Fitting an antibody to ribosomal protein uL30m

How does a binder grip a surface where charged and oily side chains lie close together? This site on large ribosomal subunit protein uL30m, from Leotiomycetes, mixes lysines, arginines and glutamate with small hydrophobic patches. An antibody Fv must cover the patches without burying charges unpaired. Every structure here, and every gain, loss or tie, comes from computation rather than measurement.

Target sequence: MSYFRITLMRSGIGLTKRTQGVLKALGLRQRMKTVFYPVTPEVAGQIMKVKELVSVREVDRALTVQELIAERKPDTGFYMEKAVPR

Starting Fv: VH: QVQLVQSGAEVKKPGSSVKVSCKASGGSFDGDAVSWVRQAPGQGLEWMGWIKPMLGFANYAQKFQGRVIITADESSNTAYMELNSLKSEDTAVYYCAKPPSEDDDDSGDYGDNLMDIWGQGTMVTVSS VL: DIVLTQTPLSLPVSLGDQASISCRSSQSLLDTDGDNYLHWYLQKPGQSPKLLIYKASNRASGVPDRFSGSGSGTDFTLKISRVEAEDLGVYFCSQTGSTNPITFGAGTKLELK

Computed backbone of the complex, before any changes:
Amino acid sequence: MSYFRITLMRSGIGLTKRTQGVLKALGLRQRMKTVFYPVTPEVAGQIMKVKELVSVREVDRALTVQELIAERKPDTGFYMEKAVPR
Amino acid sequence: QVQLVQSGAEVKKPGSSVKVSCKASGGSFDGDAVSWVRQAPGQGLEWMGWIKPMLGFANYAQKFQGRVIITADESSNTAYMELNSLKSEDTAVYYCAKPPSEDDDDSGDYGDNLMDIWGQGTMVTVSS
Amino acid sequence: DIVLTQTPLSLPVSLGDQASISCRSSQSLLDTDGDNYLHWYLQKPGQSPKLLIYKASNRASGVPDRFSGSGSGTDFTLKISRVEAEDLGVYFCSQTGSTNPITFGAGTKLELK
């Protein structure tokens, strides 16, 4: 089963109630929040309504909160290692 | 202010099904999740699942997977919880719950799926 | 599933006492946004649960300031600075993690000695 991986890139503050309602349904209330939903026509339709605010890619599984936190942890020291793209 | 009004009490026989309704009054579900929670007499709270009507997407607790169907009808602002193959241990009060309504106030991010507004509860009794 | 363990299960008090209820989670409730998705409810006999505290420390609307929540990660505490008669009932913690089923603690009954 495939999933949409959806990250909110820009705030919906000051936009229409329709747009804010879609972000709320997706659980995208804060910038850089990442959520996962199954690839379905219903979810795709809602993503299209907010496509200018989100980054979307298809992945083979939904990640847990702990896995997402682990992806974003920088290494110790003066530089950060790049995360492996998924 | 949105209120959640549930259908009335039911008495059911083992092996049958029950379908409880939860209607939003004074507003709509919008993008909110509607959760279903049950409580057996003298026991704690047990989450059964939620639905996001806008997404047409429901999520279930593993214990109820395969026995519960949660649906919503956006035109009537009503969510439904159907529990099949009833047993005596399914005797409980069944609640629906949703996050607070937002009146363009974006000050408190209470998070997805918070259960703030609760229905009055529906007693379902399963007895022979 | 995330297991929430409440202690104590029964807490007898006198009116005016401070009360403290613990909720321990089997996994961290810290989300990617830096918030802990742990909530507290009070249920009085014959009533629906009522939200008291959301996201560990935020009081819900209309909740008196004698209620406070604290904690992070796996250990959380609800405190009542001076117990009043209207505070009696069963307290539940609950978590709403974005990738886990919602779960509740078993409850703590706050009752008069």
């Amino acid at each position: 089963m495939s999933y949409f991986r959806i990250t909110l890139m820009r705030s919906g503050i000051g936009l229409t109630k329709r747009t804010q309602g879609v972000l709320k349904a997706l659980g995208l209330r804060q910038r850089m929040k990442t959520v996962f939903y199954p690839v379905t026509p219903e979810v795709a339709g809602q993503i299209m309504k907010v496509k200018e605010l989100v980054s979307v890619r298809e992945v083979d599984r939904a990640l847990t909160v702990q896995e997402l936190i682990a992806e974003r942890k920088p290494d110790t020291g003066f530089y950060m290692e790049k995360a492996v793209p998924r | 202010q949105v209120q959640l009004v549930q259908s009335g009490a039911e008495v059911k026989k083992p092996g049958s099904s029950v379908k409880v309704s939860c209607k939003a009054s004074g507003g709509s579900f919008d993008g909110d999740a509607v959760s279903w929670v049950r409580q057996a007499p003298g026991q704690g709270l047990e989450w059964m699942g939620w639905i996001k009507p806008m997404l047409g997407f429901a999520n279930y607790a593993q214990k109820f997977q395969g026995r519960v169907i949660i649906t919503a009808d956006e035109s009537s602002n009503t969510a439904y919880m159907e529990l099949n193959s009833l047993k005596s241990e399914d005797t409980a009060v069944y609640y629906c719950a949703k996050p607070p309504s937002e009146d363009d106030d974006d000050s408190g991010d209470y998070g997805d799926n918070l259960m703030d507004i609760w229905g009055q509860g529906t007693m379902v009794t399963v007895s022979s | 599933d995330i297991v929430l363990t409440q202690t104590p299960l029964s807490l007898p008090v006198s009116l005016g006492d401070q009360a403290s209820i613990s909720c321990r989670s089997s996994q961290s409730l810290l989300d990617t946004d830096g918030d802990n998705y742990l909530h507290w409810y009070l249920q009085k006999p014959g009533q629906s649960p009522k939200l008291l505290i959301y996201k560990a420390s935020n009081r819900a609307s209309g909740v008196p300031d004698r209620f406070s929540g604290s904690g992070s990660g796996t250990d959380f505490t609800l405190k009542i600075s001076r117990v009043e008669a209207e505070d009696l009932g069963v307290y539940f913690c609950s978590q709403t993690g974005s990738t886990n089923p919602i779960t509740f603690g078993a409850g703590t009954k706050l009752e008069l000695k």

Numbering is sequential along each chain. H: and L: mark the heavy and light chains, and unprefixed residues belong to the target. Each trial modifies, and is compared with, the template, the best design so far.

1. What comes of H:F57Y/L:G97L, when H:Phe57 rests on Tyr37 and Pro38 and L:Gly97 has no lasting contact? The pair is predicted to strengthen binding and enters the template. H:Tyr57 keeps both ring contacts, while L:Leu97 reaches Val65. That added hydrophobic contact plausibly helps, though neither change is tested alone.

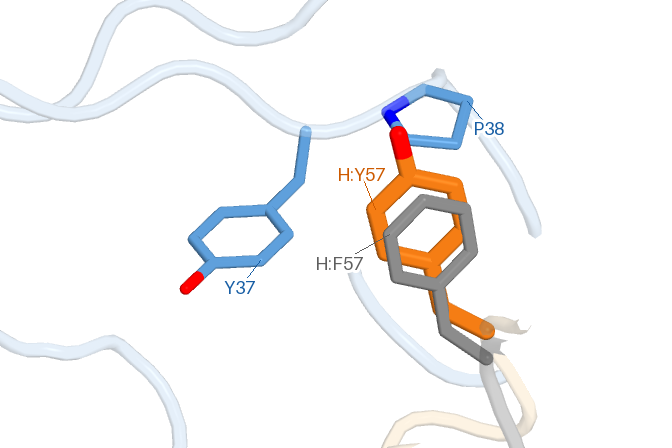
H:F57Y beside Tyr37 and Pro38, with the old side chain gray, the new one orange and target residues blue. Dashes in these pictures mark polar contacts in a single prediction; the discussion ignores those that don't recur across predictions.

2. How does H:K52N/L:D31Y fare? H:Lys52 hydrogen-bonds to Tyr37 and the Ala25 backbone, while L:Asp31 pairs with Lys33 and touches Val65. Binding is predicted to weaken greatly. The pose shifts, H:Asn52 keeps only the Ala25 bond, and L:Tyr31 lies against Val65 and Ile69. Although H:Asp112 now pairs with Lys33, the new contacts apparently cannot replace the original polar arrangement.

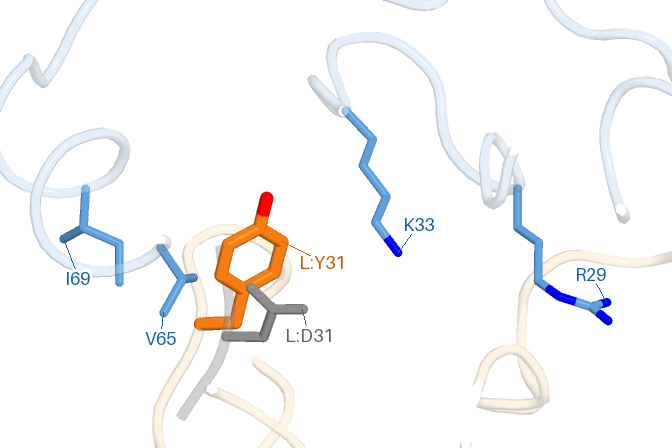
L:D31Y with Arg29, Lys33, Val65 and Ile69.

3. Does H:G56R/L:T99Q matter, given that neither old residue steadily touches the target in this template? It is predicted to strengthen binding, and both changes stay. H:Arg56 meets Glu42, while L:Gln99 finds no regular partner. Opposite charges may be attracting, although no salt bridge is modelled.

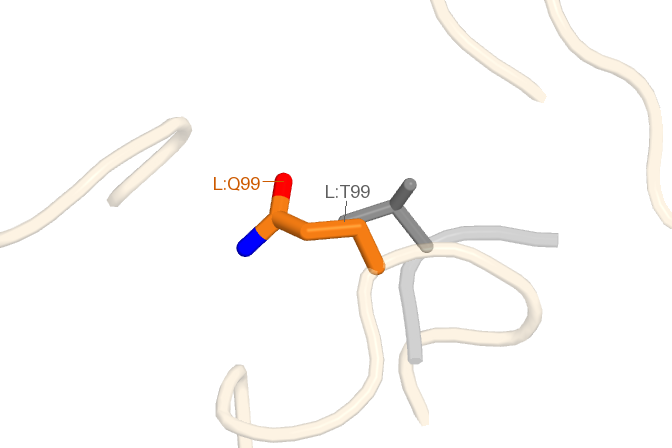
L:T99Q, with no target residue near enough to draw.

4. What about H:M54H/H:R56Y, where H:Met54 nestles among Gly21, Val22, Ala25 and Gln46, and H:Arg56 meets Glu42? A large weakening of binding is predicted. H:His54 leaves the methionine's patch and only grazes Glu42, which H:Tyr56 still contacts. A rigid, polar ring probably suits that patch poorly, and the positive charge near Glu42 is gone too.

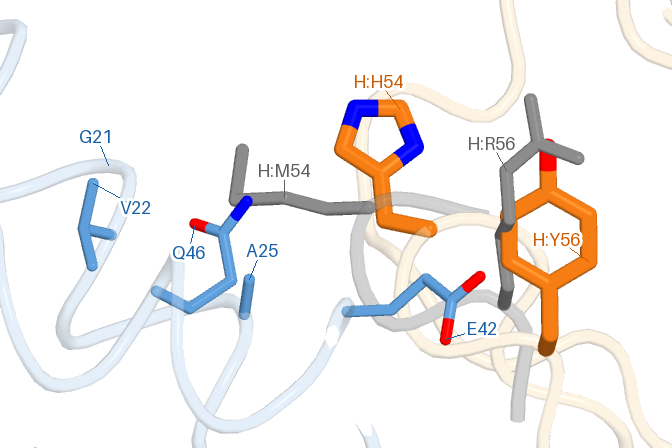
H:M54H/H:R56Y with Gly21, Val22, Ala25, Glu42 and Gln46.

5. Where does H:L55H/L:L97A lead? H:Leu55 sits against Ala25, Leu26, Tyr37 and Gln46, while L:Leu97 now just brushes Val65. These changes are predicted to weaken binding sharply. No reliable pose emerges, so new contacts cannot be described. Losing the more enclosed leucine, H:Leu55, is the likelier cause, but that remains an inference.

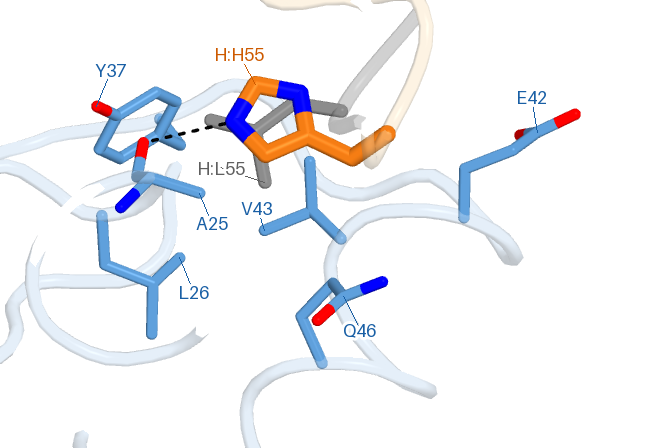
H:L55H with Ala25, Leu26, Tyr37 and Gln46 among its neighbors.

6. And H:M54T/H:R56Y, which again replaces the methionine on the Gly21 and Val22 patch and the arginine beside Glu42? Predicted binding is far weaker. The pose moves, H:Thr54 retains only Ala25 and Gln46, and H:Tyr56 touches Glu42. Threonine may be too short, but since H:R56Y also appears in trial 4, it could contribute to both losses.

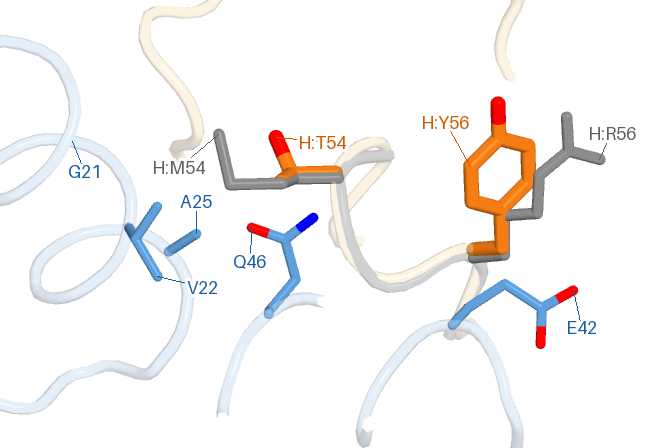
H:M54T/H:R56Y with Gly21, Val22, Ala25, Glu42 and Gln46.

7. What follows from H:N113L/L:N100Q, replacing two asparagines that lack stable target contacts? Binding is predicted to strengthen, and the template takes both. H:Leu113 stays out of contact and L:Gln100 skims Thr64. Elsewhere, L:Thr32 gains Arg72, L:Gln99 gains Leu63, and L:Tyr37 hydrogen-bonds to Lys33. The effect may be indirect, through how the loops settle.

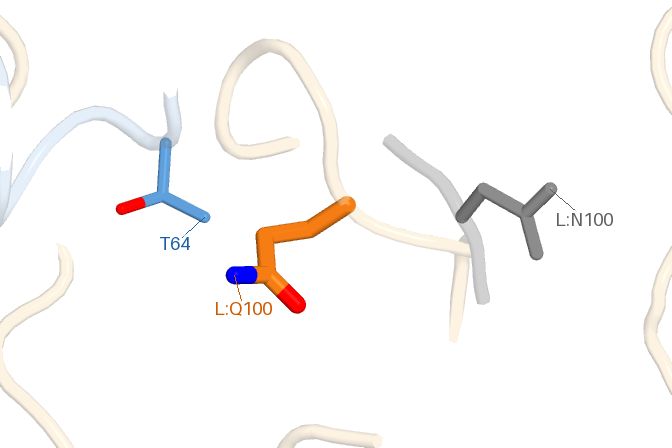
L:N100Q near Thr64.

8. Does H:D106Q/H:G108L make a difference, with H:Asp106 holding no steady contact and H:Gly108 scarcely reaching Arg29? Predicted binding is essentially unchanged, so the template stands. H:Gln106 also lacks a partner, and H:Leu108 bonds to Arg29 through its own backbone. Neither new side chain appears to find useful surface.

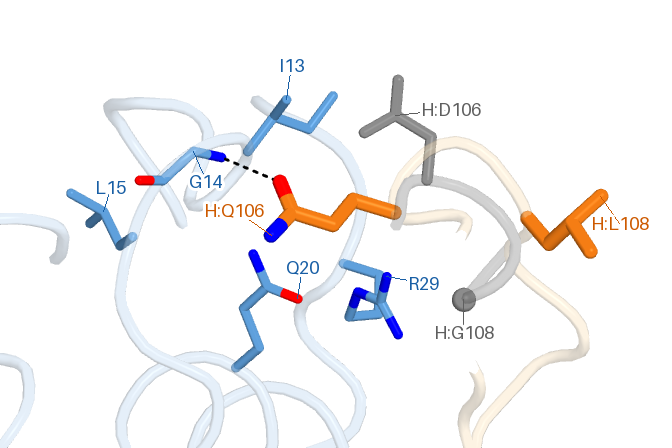
H:D106Q/H:G108L with Ile13, Gly14, Leu15, Gln20 and Arg29.

9. How does the site receive L:D33W/L:Q99L? L:Asp33 lies against Gln30 and Lys33, and L:Gln99 against Phe36 and Leu63. The pair is predicted to weaken binding. L:Trp33 keeps those neighbors, adds Met32 and bonds to the Arg31 backbone, but L:Leu99 hardly reaches Phe36, and the salt bridge from L:Asp31 to Lys33 disappears. The extra bulk seemingly fails to repay these losses.

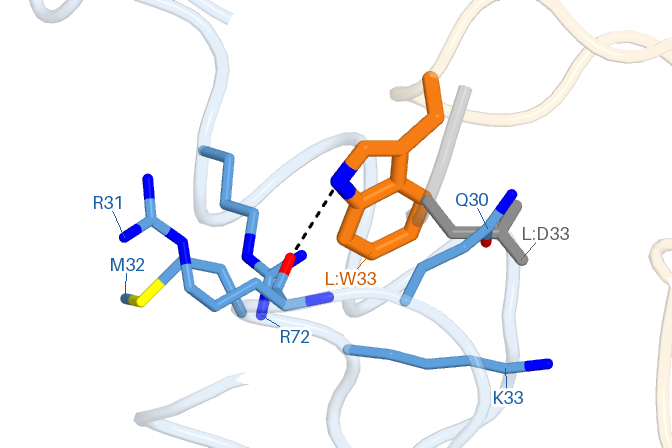
L:D33W with Gln30, Arg31, Met32, Lys33 and Arg72.

10. What does H:D104Y/L:Y37D do, when H:Asp104 currently has no steady partner and L:Tyr37 hydrogen-bonds to Lys33? It is predicted to strengthen binding and is carried forward. H:Tyr104 settles among Gly12, Ile13, Gln20, Leu23 and Arg29, bonding to the Leu28 backbone and, through its own backbone, to Arg29. Neighboring H:Asp105 gains bonds to Gln20 and the Gly14 backbone. L:Asp37 makes no lasting contact, so filling this pocket is the likelier source of the gain.

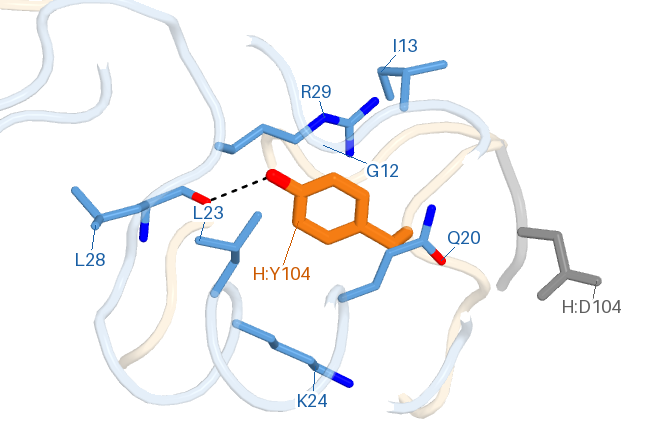
H:D104Y with Gly12, Ile13, Gln20, Leu23, Leu28 and Arg29, the old binder overlaid on the new pose.

11. What is the effect of H:L55V/H:S107D? H:Leu55 spans Ala25, Leu26, Tyr37 and Gln46, and the H:Ser107 backbone bonds to Arg29. Weaker binding is predicted. H:Val55 misses Ala25 and Leu26, H:Asp107 only grazes Arg29, and L:Asp31 loses Lys33 and Val65. Together with trial 5, this suggests that the patch needs leucine's reach as well as its hydrophobicity.

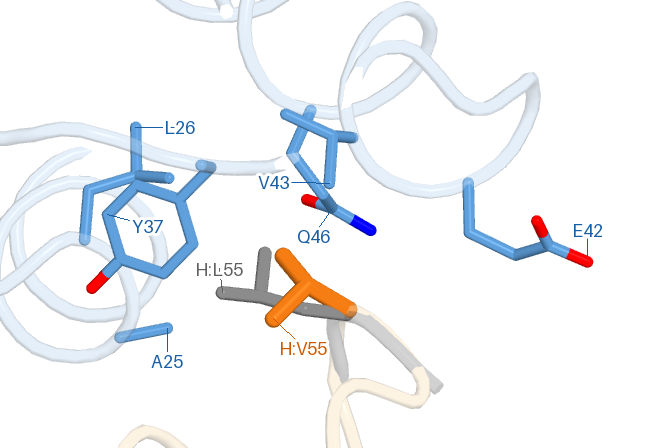
H:L55V with Ala25, Leu26, Tyr37 and Gln46 among its neighbors.

12. How about H:K52I/L:L97Y, replacing the lysine bonded to Ala25 and Tyr37 and the leucine on Val65? This is predicted to weaken binding. H:Ile52 touches Ala25 but has no side-chain donor. L:Tyr97 keeps Val65 and bonds to Gln66, while L:Asp31 again loses its salt bridge. Both replacements of H:Lys52 forfeit the Tyr37 bond, hinting that a long donor matters.

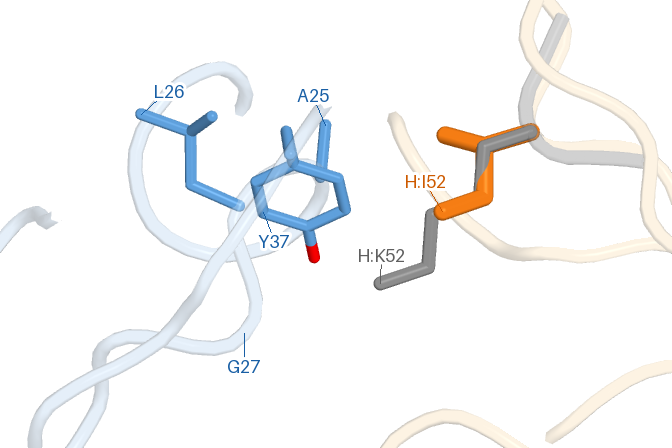
H:K52I with Ala25, Leu26, Gly27 and Tyr37.

13. What happens with H:M54F/H:D105L, when H:Met54 covers its patch and H:Asp105 bonds to Gly14 and Gln20? Binding is predicted to weaken. H:Phe54 touches only Ala25, and H:Leu105 trades the hydrogen bonds for contact with Ile13. Histidine, threonine and phenylalanine all miss Gly21 and Val22, so methionine's flexible length may be what fits, though each came with another change.

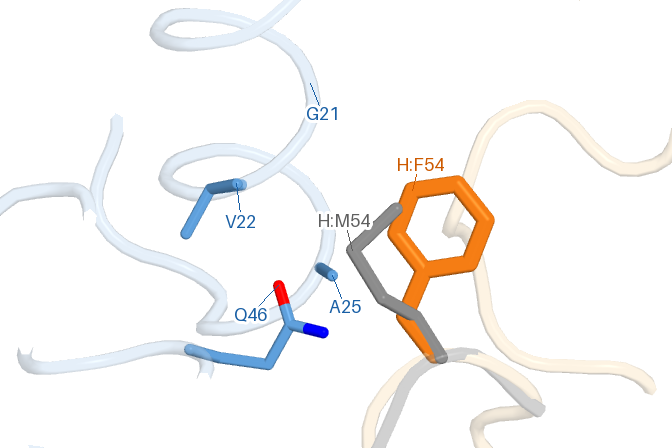
H:M54F with Gly21, Val22, Ala25 and Gln46.

14. Does H:R56K/H:S107Q alter anything, with H:Arg56 on Glu42 and the H:Ser107 backbone bonded to Arg29? Binding is predicted to hold about level, and the template is retained. H:Lys56 and H:Gln107 preserve both interactions, presumably because lysine keeps the charge and a backbone bond needs no particular side chain.

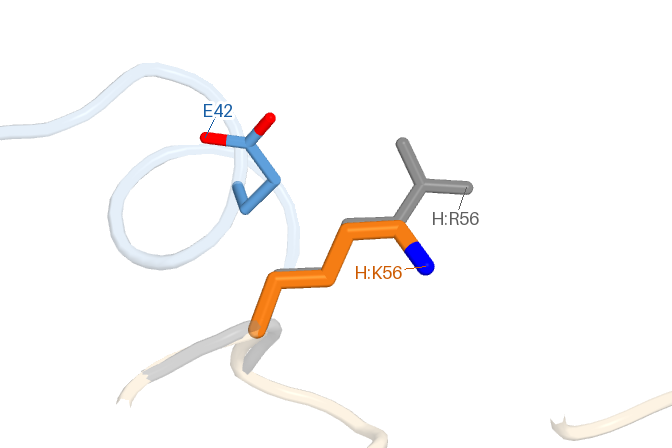
H:R56K beside Glu42.

15. What results from H:Y104L/H:G108R, where H:Tyr104 fills its pocket with bonds to Leu28 and Arg29, and H:Gly108 brushes Arg29? Little difference in binding is predicted, and neither change is kept. H:Leu104 loses Ile13 and both hydrogen bonds, yet still contacts Gly12, Gln20, Leu23 and Arg29. H:Arg108 merely skims Arg29. Nonpolar filling may therefore count for more than tyrosine's bonds.

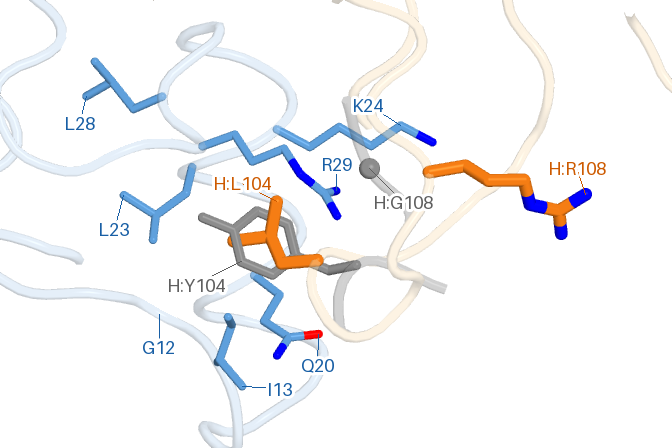
H:Y104L/H:G108R with Gly12, Ile13, Gln20, Leu23, Leu28 and Arg29.

The best design is the template from trial 10, carrying H:G56R/H:F57Y/H:D104Y/H:N113L and L:Y37D/L:G97L/L:T99Q/L:N100Q. It is predicted to bind far more strongly than the starting Fv, with a confidently modelled interface.

Final Fv: VH: QVQLVQSGAEVKKPGSSVKVSCKASGGSFDGDAVSWVRQAPGQGLEWMGWIKPMLRYANYAQKFQGRVIITADESSNTAYMELNSLKSEDTAVYYCAKPPSEDYDDSGDYGDLLMDIWGQGTMVTVSS VL: DIVLTQTPLSLPVSLGDQASISCRSSQSLLDTDGDNDLHWYLQKPGQSPKLLIYKASNRASGVPDRFSGSGSGTDFTLKISRVEAEDLGVYFCSQTLSQQPITFGAGTKLELK

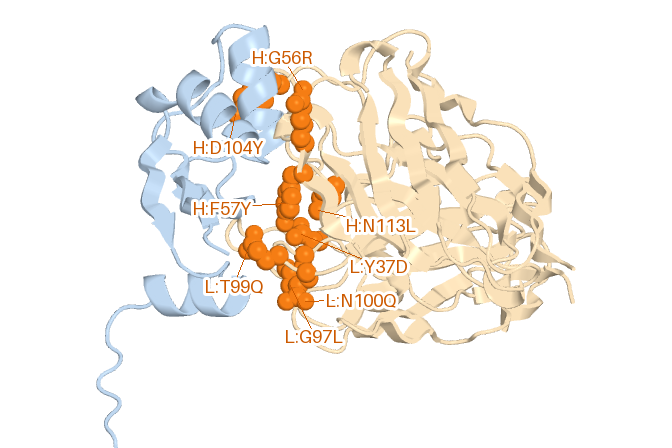
The final complex, with the target pale blue, the binder pale orange and side chains that differ from the start as orange spheres.

So what does this target want? Allowing that every trial pairs two changes, the predictions favor flexible H:Met54 over Gly21 and Val22, H:Leu55 against Ala25 and Leu26, and a ring at H:57 on Tyr37 and Pro38. They favor tyrosine or leucine at H:104 in the pocket by Leu23, and leucine at L:97 on Val65.

Around this packing, they favor a long donor at H:52, a positive charge at H:56 near Glu42, and aspartates at H:105 by Gln20 and at L:31 opposite Lys33. H:106 and H:108 appear tolerant. The changes to avoid are rings or shorter side chains at H:54 and H:55, and bulk that costs established polar contacts, particularly the salt bridge from L:Asp31 to Lys33.